# Antibody substitutions against a cysteine desulfurase

The target is cysteine desulfurase from *Fructilactobacillus florum*: MQFKTEVRLPNSPMSYRLNPEIKVFTLLDLNFTKSKRGNYELQQSLGTAPGSAKEIKLKLTISNDLTTFKMAVVDSTGLQTINIFKQPADQAVQERFNFTIRQLVLRKVLTVTKLPD

The starting antibody Fv, with each chain numbered sequentially: VH: DVQLQESGPSLVKPSQTLSLTCSVTGDSVSSRLWSWIRKFPGNRLEYMGFVYDADNIGYNPSLKSRISITRDTSKNQYYLDLNSVTTEDTATYYCANTGFAYWGQGTLVTVSA VL: DIVLTQSPATLSVTPGNSVSLSCRASQSIKDVLHWYQQKSHESPRLLIKYASELDSGIPSRFSGSGSGTDFTLSINSVETEDFGMYFCQQADEASLTFGGGTKLEIK

Predicted starting complex, target first:
């Protein structure tokens, strides 16, 4: 996908942006890895069976200048987007997604805004 | 199953440079932020600093004039150099991933005449 | 630097009793506080991350609470393998700091 300043996930009531106080040290401390192009990449399991063919992951890529990003929930291959907010939802996956987002907000990586109805 | 192992001298004389190696298996040194931590007699822990790459290195301000942390990705190792040591640098030195999961077993370094 | 003050320095307890260990930060660190156990001749072991989240494989008798500046590690019904040093550590700033530790020993 393209790098954006604002990301919205399918059927999510939330909008996501990078925190303007974002720091490289924090990304590295949160186990982001630096790509050959200098971007910061994270794949975080949201499933109960890491490494399995049924694994669901949060995939997050932040541009090297820390101004734009990509974010999606993906399958075990990292290639296919999964809609975790469509009913009936897997409650455990949503809880781990919310936990991961909370940590990123707490560490000043992301900001979250509720979208208007 | 990431493993870290410290190696280096157990005795260093005052004014010399303390040099330690951390060997990493089960992960790439280039994929994470890696740290040095020491524990003094009396059980006080001190974070010494970290390395990720040439542009992302940080040191505890109390050590900034004396410390260097480097890495060699071809050997999958990273290093601690602490210059001009005194007896107050006697401690057990640990390498660790600052992601909180993996620590080496520690190596005691004594600074003594 | 953020200073973490742990109390008490030493805590004597009979196995089967419950204890609480305190960690106080010199400024708010939100929830970004971790707890470690270190037994004699061993490396530190992560117990709790982000004030309250047990690390994988940690027994449920361990729990953490607090936010901002005041944090507590609780051990319900202490077992003999629990004796040792306990450290808190903040990760809110790049200059990471540890508390002075609490020694948990048999009464």
């Amino acid at each position: 996908m393209q790098f954006k300043t604002e990301v919205r996930l399918p059927n999510s009531p939330m909008s996501y942006r990078l925190n303007p106080e974002i720091k490289v040290f924090t990304l590295l401390d949160l186990n982001f890895t630096k790509s050959k192009r200098g971007n910061y990449e994270l794949q975080q399991s949201l499933g109960t069976a890491p490494g399995s063919a049924k694994e669901i992951k949060l995939k997050l890529t932040i541009s090297n200048d820390l101004t734009t990003f990509k974010m999606a929930v993906v399958d075990s291959t990292g290639l296919q987007t999964i809609n975790i907010f469509k009913q009936p939802a897997d409650q455990a996956v949503q809880e781990r997604f919310n936990f991961t987002i909370r940590q990123l907000v707490l560490r000043k990586v992301l900001t979250v805004t509720k979208l208007p109805d | 199953d990431v493993q870290l192992q410290e190696s280096g001298p157990s005795l260093v004389k005052p004014s010399q440079t303390l040099s330690l190696t951390c060997s990493v298996t089960g992960d790439s040194v280039s994929s994470r932020l890696w740290s040095w931590i020491r524990k003094f007699p009396g059980n006080r822990l001190e974070y010494m600093g970290f390395v990720y790459d040439a542009d992302n290195i940080g040191y505890n301000p109390s050590l900034k004039s004396r410390i260097s942390i480097t890495r060699d990705t071809s050997k999958n190792q990273y290093y601690l150099d602490l210059n001009s040591v005194t007896t107050e640098d006697t401690a057990t030195y640990y390498c660790a991933n600052t992601g909180f999961a993996y620590w080496g077993q520690g190596t005691l370094v004594t600074v003594s005449a | 630097d953020i200073v973490l003050t742990q109390s008490p320095a030493t805590l004597s307890v009979t196995p089967g009793n419950s204890v609480s260990l305190s960690c106080r930060a010199s400024q708010s660190i939100k929830d970004v506080l971790h707890w470690y156990q270190q037994k004699s001749h061993e490396s530190p072991r992560l117990l709790i991350k982000y004030a309250s989240e047990l690390d994988s494989g940690i027994p449920s008798r361990f729990s953490g609470s607090g936010s901002g500046t005041d944090f507590t590690l609780s051990i319900n019904s202490v077992e003999t393998e629990d004796f040792g040093m306990y450290f808190c550590q903040q990760a809110d700033e790049a200059s990471l700091t540890f508390g002075g530790g609490t020694k948990l020993e048999i009464k």

Every structure and binding outcome here is computed, and none has been measured.

## Heavy CDR2 and the light-chain loops

The starting antibody, our first template, has no reliably modelled position on the target. What happens when heavy F50P and Y52G remove aromatic rings from CDR-H2? Computed binding goes down, and the template stays. The variant cannot be placed reliably either, so contacts offer no explanation.

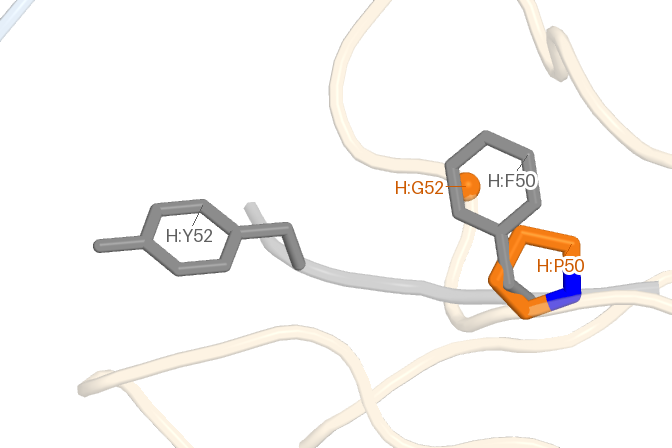
Heavy F50P and Y52G, with the old binder laid onto the new pose; close-ups show old side chains in gray, new ones in orange and target residues in blue, though none is near enough here. Throughout, dashed lines are the polar contacts of just the one model drawn; only those that persist from model to model count as bonds in the text.

How about light K30Y in CDR-L1 with light E93V in CDR-L3, trading charges with no known partners for neutral side chains? The pair is predicted to impair binding and is set aside. The pose remains uncertain, and we cannot tell which substitution is responsible.

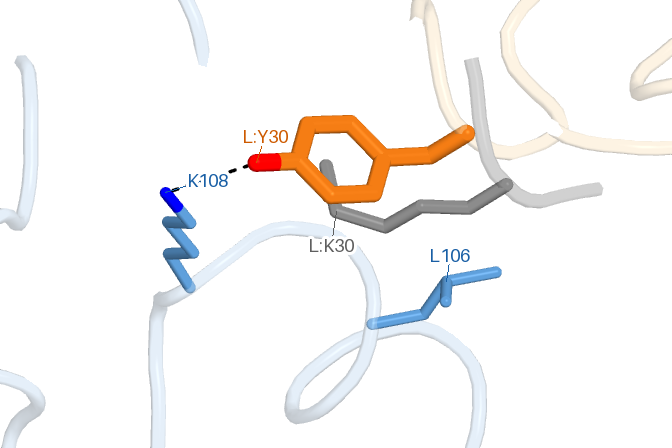
Light K30Y beside target L106 and K108.

Light A94 in CDR-L3 also has no assignable contact, so what does the long, positive side chain of A94K do? Predicted affinity rises, and this design becomes the template. A credible pose now emerges, yet the lysine only grazes target K23. So faint a contact between like charges does not explain the gain.

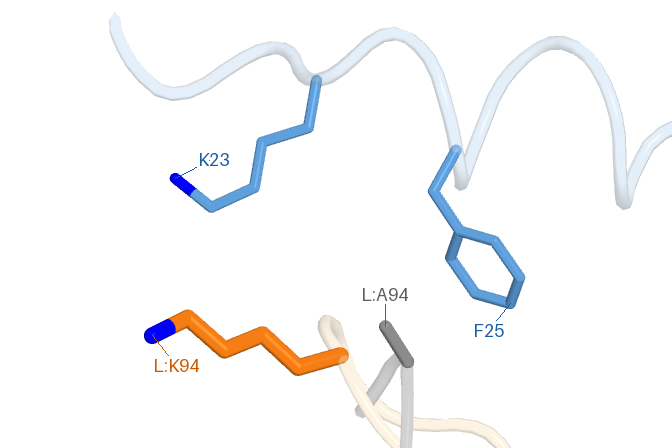
Light A94K with target K23 and F25.

In the same loop, light A91 hydrogen-bonds through its backbone to target R107. Does it matter if A91G removes just the methyl group? Computed binding goes down sharply. The model no longer settles on a pose, perhaps because glycine loosens the backbone that presents this bond. Alanine stays.

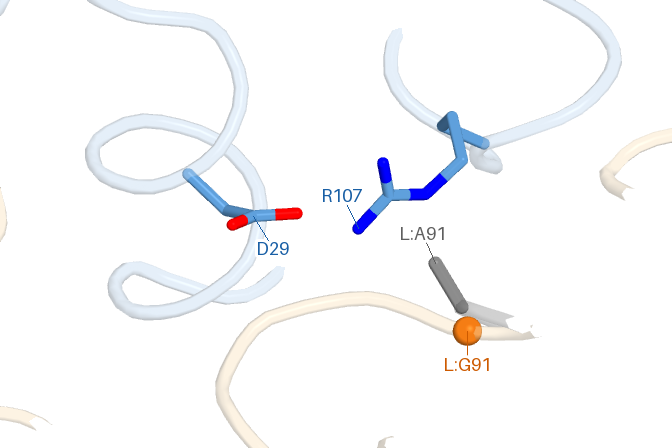
Light A91G, laid onto the earlier pose, with target D29 and R107.

Heavy N56 in CDR-H2 rests against target L28, while light Y50 in CDR-L2 lies against target Q103 and R107. What follows from heavy N56S together with light Y50R? Predicted affinity falls steeply, and neither is kept. The complex loses its defined arrangement. An arginine near target R107 might be repelled, but the paired substitutions leave the cause open.

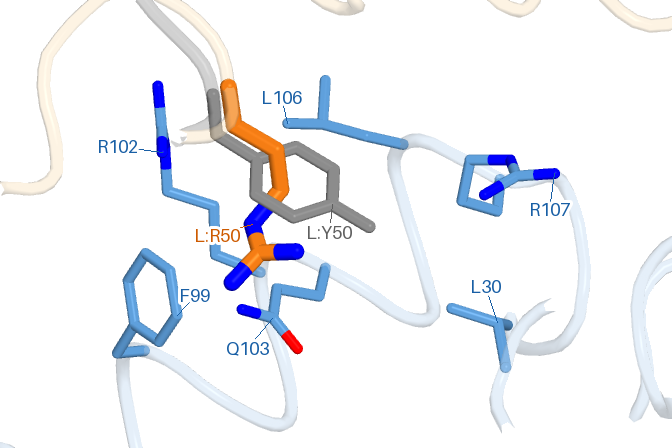
Light Y50R on the earlier pose, among target residues including F99, Q103 and R107.

## Heavy CDR3 and light CDR2

Heavy T98 in CDR-H3 touches target D29 and hydrogen-bonds to its side chain and backbone. What if heavy T98Y is combined with light Y50H, shrinking the ring beside target Q103 and R107? This design is predicted to impair binding greatly and is dropped. No dependable pose remains. Crowding near D29 and a smaller contact surface in CDR-L2 are both plausible causes.

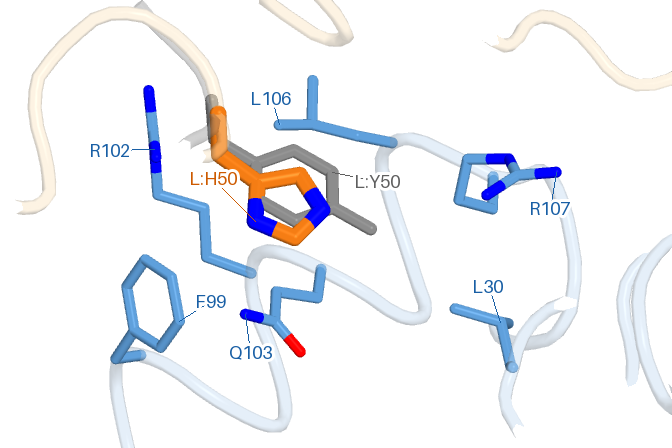
Light Y50H on the earlier pose, near target F99, Q103, L106 and R107.

And heavy T98M alone, replacing the hydroxyl that meets target D29 with a longer, flexible, nonpolar chain? Computed binding again goes far down, so threonine remains. The antibody's placement becomes uncertain. Methionine cannot reproduce the hydroxyl's bonding, and it may also be too large for this spot.

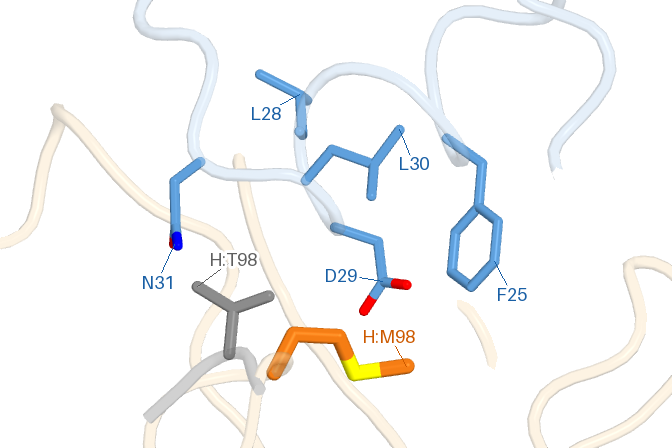
Heavy T98M with target F25, L28, D29, L30 and N31.

Light E53 in CDR-L2 leans on the ring of target F99. How does E53Y fare there? It is predicted to improve binding and joins light A94K in the template. Tyrosine meets the same phenylalanine, so the gain probably reflects better chemistry: an aromatic ring suits a nonpolar neighbour better than a carboxylate, which prefers water.

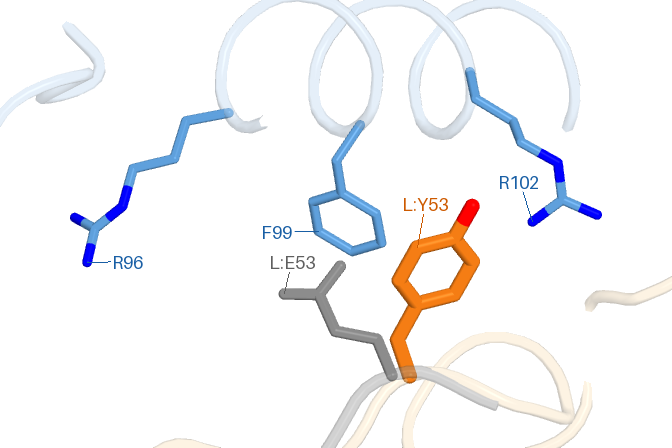
Light E53Y with target R96, F99 and R102.

Light Y50 now lies against target F99, Q103 and R107. What would you expect from the larger ring of Y50W? Predicted affinity falls a long way, and tyrosine is retained. There is no trustworthy pose to inspect, but tryptophan's bulk or its lack of a hydroxyl could be responsible. Being aromatic is apparently not enough here.

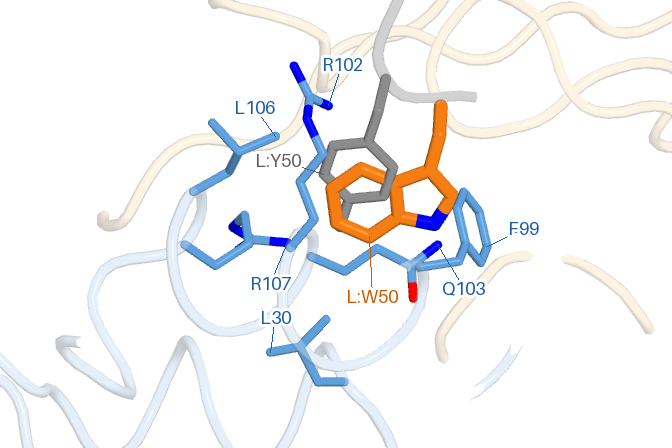
Light Y50W among target residues including F99, Q103, L106 and R107.

Heavy S31 in CDR-H1 only brushes target T33, and heavy G99 in CDR-H3 scarcely reaches target D29. What comes of S31L together with G99Y? Computed binding goes up greatly, and both enter the template.

The leucine still only brushes T33. The tyrosine, however, settles against target L30 and N31 and hydrogen-bonds to target Q44, while heavy F100 gains contact with N31. Heavy T98 gives up its hydrogen bonds and close packing with target D29, so these are dispensable in this setting. The contacts point to the tyrosine filling unused space, although this design alone cannot divide the credit.

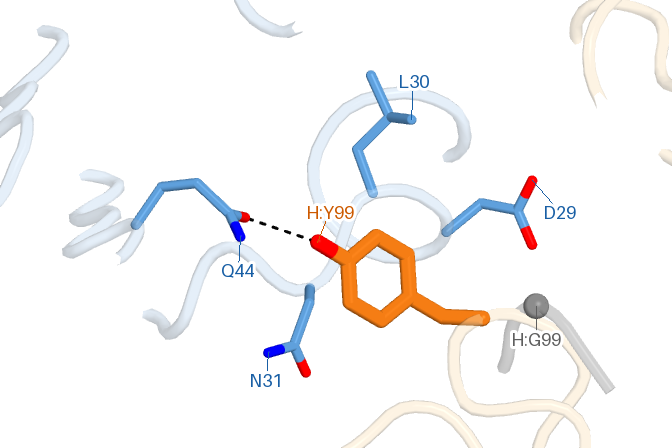
Heavy G99Y with target D29, L30, N31 and Q44.

## Around target L28 and L106

Heavy N56 still touches the nonpolar side chain of target L28. How does the broad ring of N56W suit that neighbour? It is predicted to impair binding severely and is not kept. The pose dissolves into uncertainty, possibly because this part of CDR-H2 has too little room for an indole.

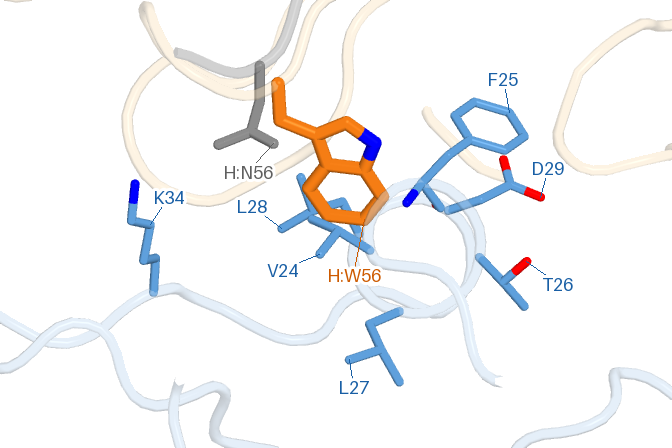
Heavy N56W on the earlier pose, with target residues including V24, L28 and K34.

Light V32 in CDR-L1 sits against target L106 and R107. What is the effect of the extra carbon in V32I? Predicted affinity falls, and valine stays. Isoleucine keeps the same partners, but other contacts shift. Light K30 hydrogen-bonds to the backbone of target L106 while approaching the like charge of target K108, heavy L33 reaches target D29, and light E93 leaves target K23. This readjustment may cost more than it returns.

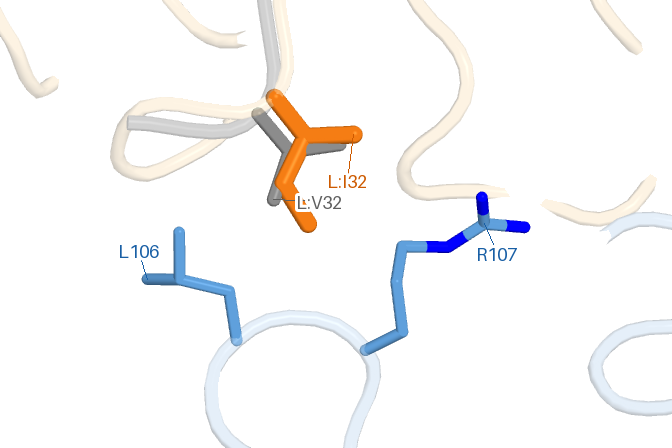
Light V32I with target L106 and R107.

Back at heavy N56, beside target L28, what about the compact polar ring of N56H? Computed binding goes down markedly, leaving the template unchanged. Histidine touches target V24 and K34 as well as L28. Elsewhere, heavy L33 meets target D29 and light K49 meets target F99, but light V32 loses target L106. As with tryptophan, extra bulk may disturb how the antibody sits, despite the added contacts.

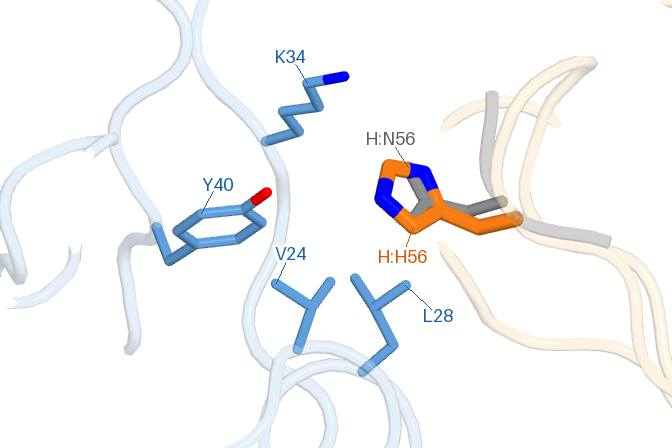
Heavy N56H with target V24, L28, K34 and Y40.

Heavy L33 in CDR-H1 nestles against target F25 and L28. What happens when L33F makes it aromatic? The result is a large fall in predicted affinity, so leucine is kept. No convincing pose survives. Both side chains are hydrophobic, which suggests that the ring's size or rigid shape is the problem.

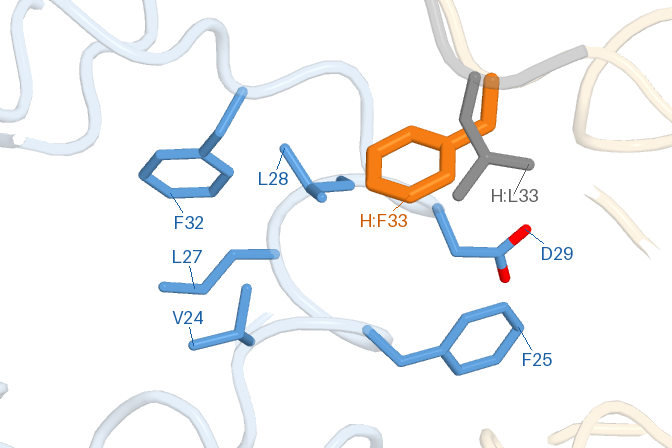
Heavy L33F on the earlier pose, with target residues including F25, L28 and D29.

By now light Y50 spans target F99, Q103, L106 and R107 and hydrogen-bonds to Q103, whereas light S95 in CDR-L3 just skims target F25. Where do Y50N and S95F take us? Together they are predicted to impair binding strongly, and both are discarded.

Asparagine preserves the hydrogen bond but loses the ring's packing, and phenylalanine finds no steady partner. Light K30 leaves target L106 and nears positive K108, and light E93 loses target K23. Heavy R32 gains packing with target N31, as does light Y53 with target R102. Losing the tyrosine's surface is a likely cause, though it is not isolated here.

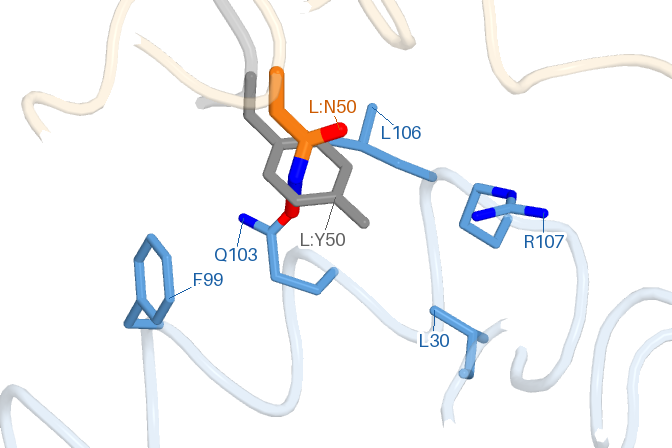
Light Y50N with target L30, F99, Q103, L106 and R107.

## Around target D29 and N31

Heavy T98 now makes only glancing contact with target D29. How does T98W fare in this setting? Computed binding drops steeply, and threonine stays. Tryptophan lies against target F25 and D29, but the antibody adopts a different pose. Taken with the methionine and tyrosine designs, this suggests that large side chains do not fit here in the template's arrangement.

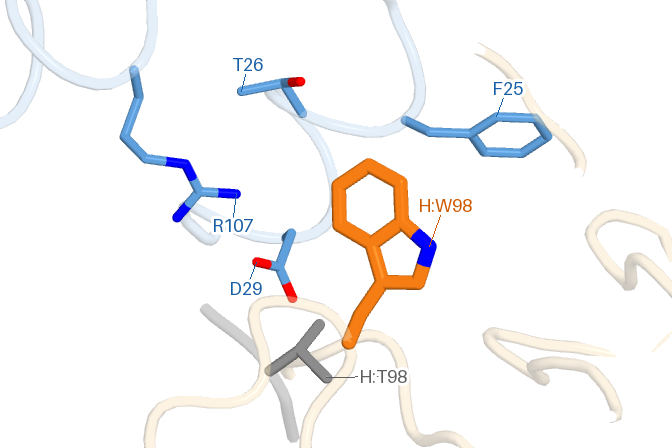
Heavy T98W with target F25, T26, D29 and R107, the old binder laid onto the new pose.

Heavy Y99 covers target L30 and N31 and hydrogen-bonds to target Q44. What if Y99S keeps a hydroxyl but removes the ring? Predicted affinity falls sharply, so the template keeps tyrosine. Serine makes no lasting contact, and heavy R32 loses its hydrogen bond to N31. New contacts from heavy L33 to target D29 and from light K49 to target F99 do not compensate. Since heavy L31 is still present, this isolates the tyrosine's value, which probably lies in its surface and reach.

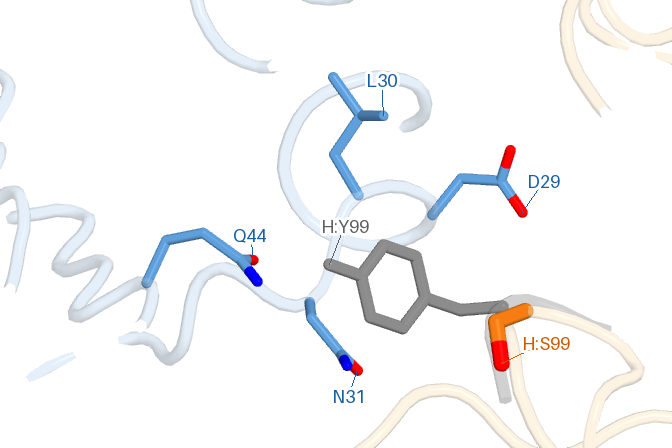
Heavy Y99S with target D29, L30, N31 and Q44.

Heavy R32 in CDR-H1 hydrogen-bonds to target N31. What does R32Q, still polar but shorter and neutral, do? It is predicted to impair binding substantially and is not adopted. Glutamine hardly reaches N31, while heavy L33 meets target D29 and light K30 approaches the like charge of target K108. Arginine's length probably makes the bond possible.

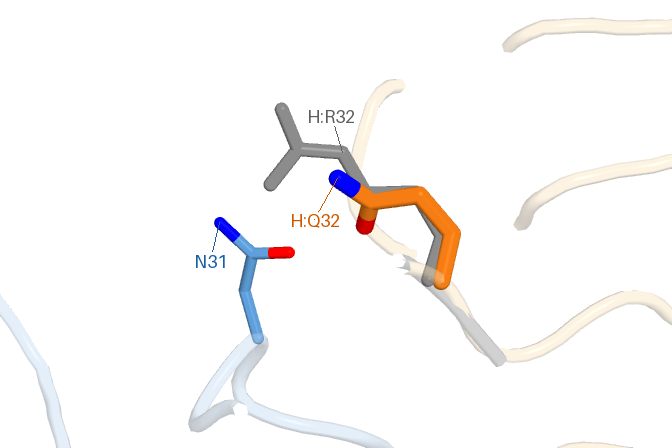
Heavy R32Q with target N31.

## The whole interface

The best design carries light A94K and E53Y with heavy S31L and G99Y, and its predicted binding is far better than that of the starting antibody.

Its sequence is: VH: DVQLQESGPSLVKPSQTLSLTCSVTGDSVSLRLWSWIRKFPGNRLEYMGFVYDADNIGYNPSLKSRISITRDTSKNQYYLDLNSVTTEDTATYYCANTYFAYWGQGTLVTVSA VL: DIVLTQSPATLSVTPGNSVSLSCRASQSIKDVLHWYQQKSHESPRLLIKYASYLDSGIPSRFSGSGSGTDFTLSINSVETEDFGMYFCQQADEKSLTFGGGTKLEIK

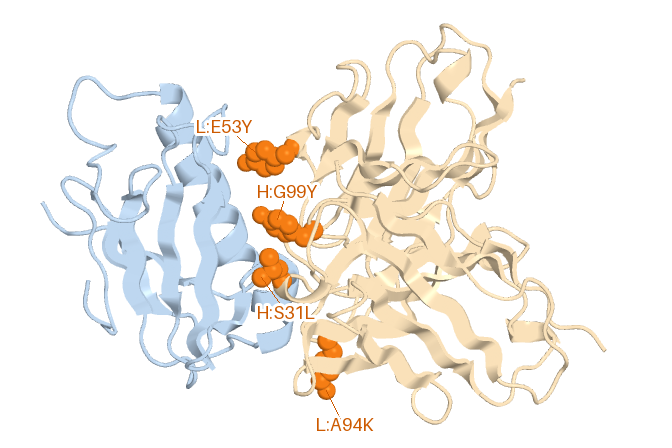
The final complex, with the target in pale blue, the binder in pale orange and side chains that differ from the start as orange spheres.

So what does this target want from a binder? Along the target helix from F99 to R107, the predictions favor tyrosines at light 50 and 53 and a compact valine at light 32. Around target L30, N31 and Q44, they favor tyrosine at heavy 99 and the long hydrogen-bond donor arginine at heavy 32. Against target F25 and L28, they favor leucine at heavy 33, with a modest asparagine at heavy 56 beside L28. In CDR-L3 they prefer alanine at light 91 and, for unclear reasons, lysine at light 94.

The final model also sets heavy F50 against target F25 and heavy Y52 against target L28 and K34. Salt bridges join heavy D53 and D55 to target K34, and light D31 to target R102, though none of these binder positions is tested alone.

The predictions disfavor extra bulk at heavy 33, 56 and 98 or light 32, glycine at light 91, shorter side chains at heavy 32 and 99, and every design that replaces light Y50. They favor aromatic surface where there appears to be room for it, and preserving side-chain shape where the fit is already close.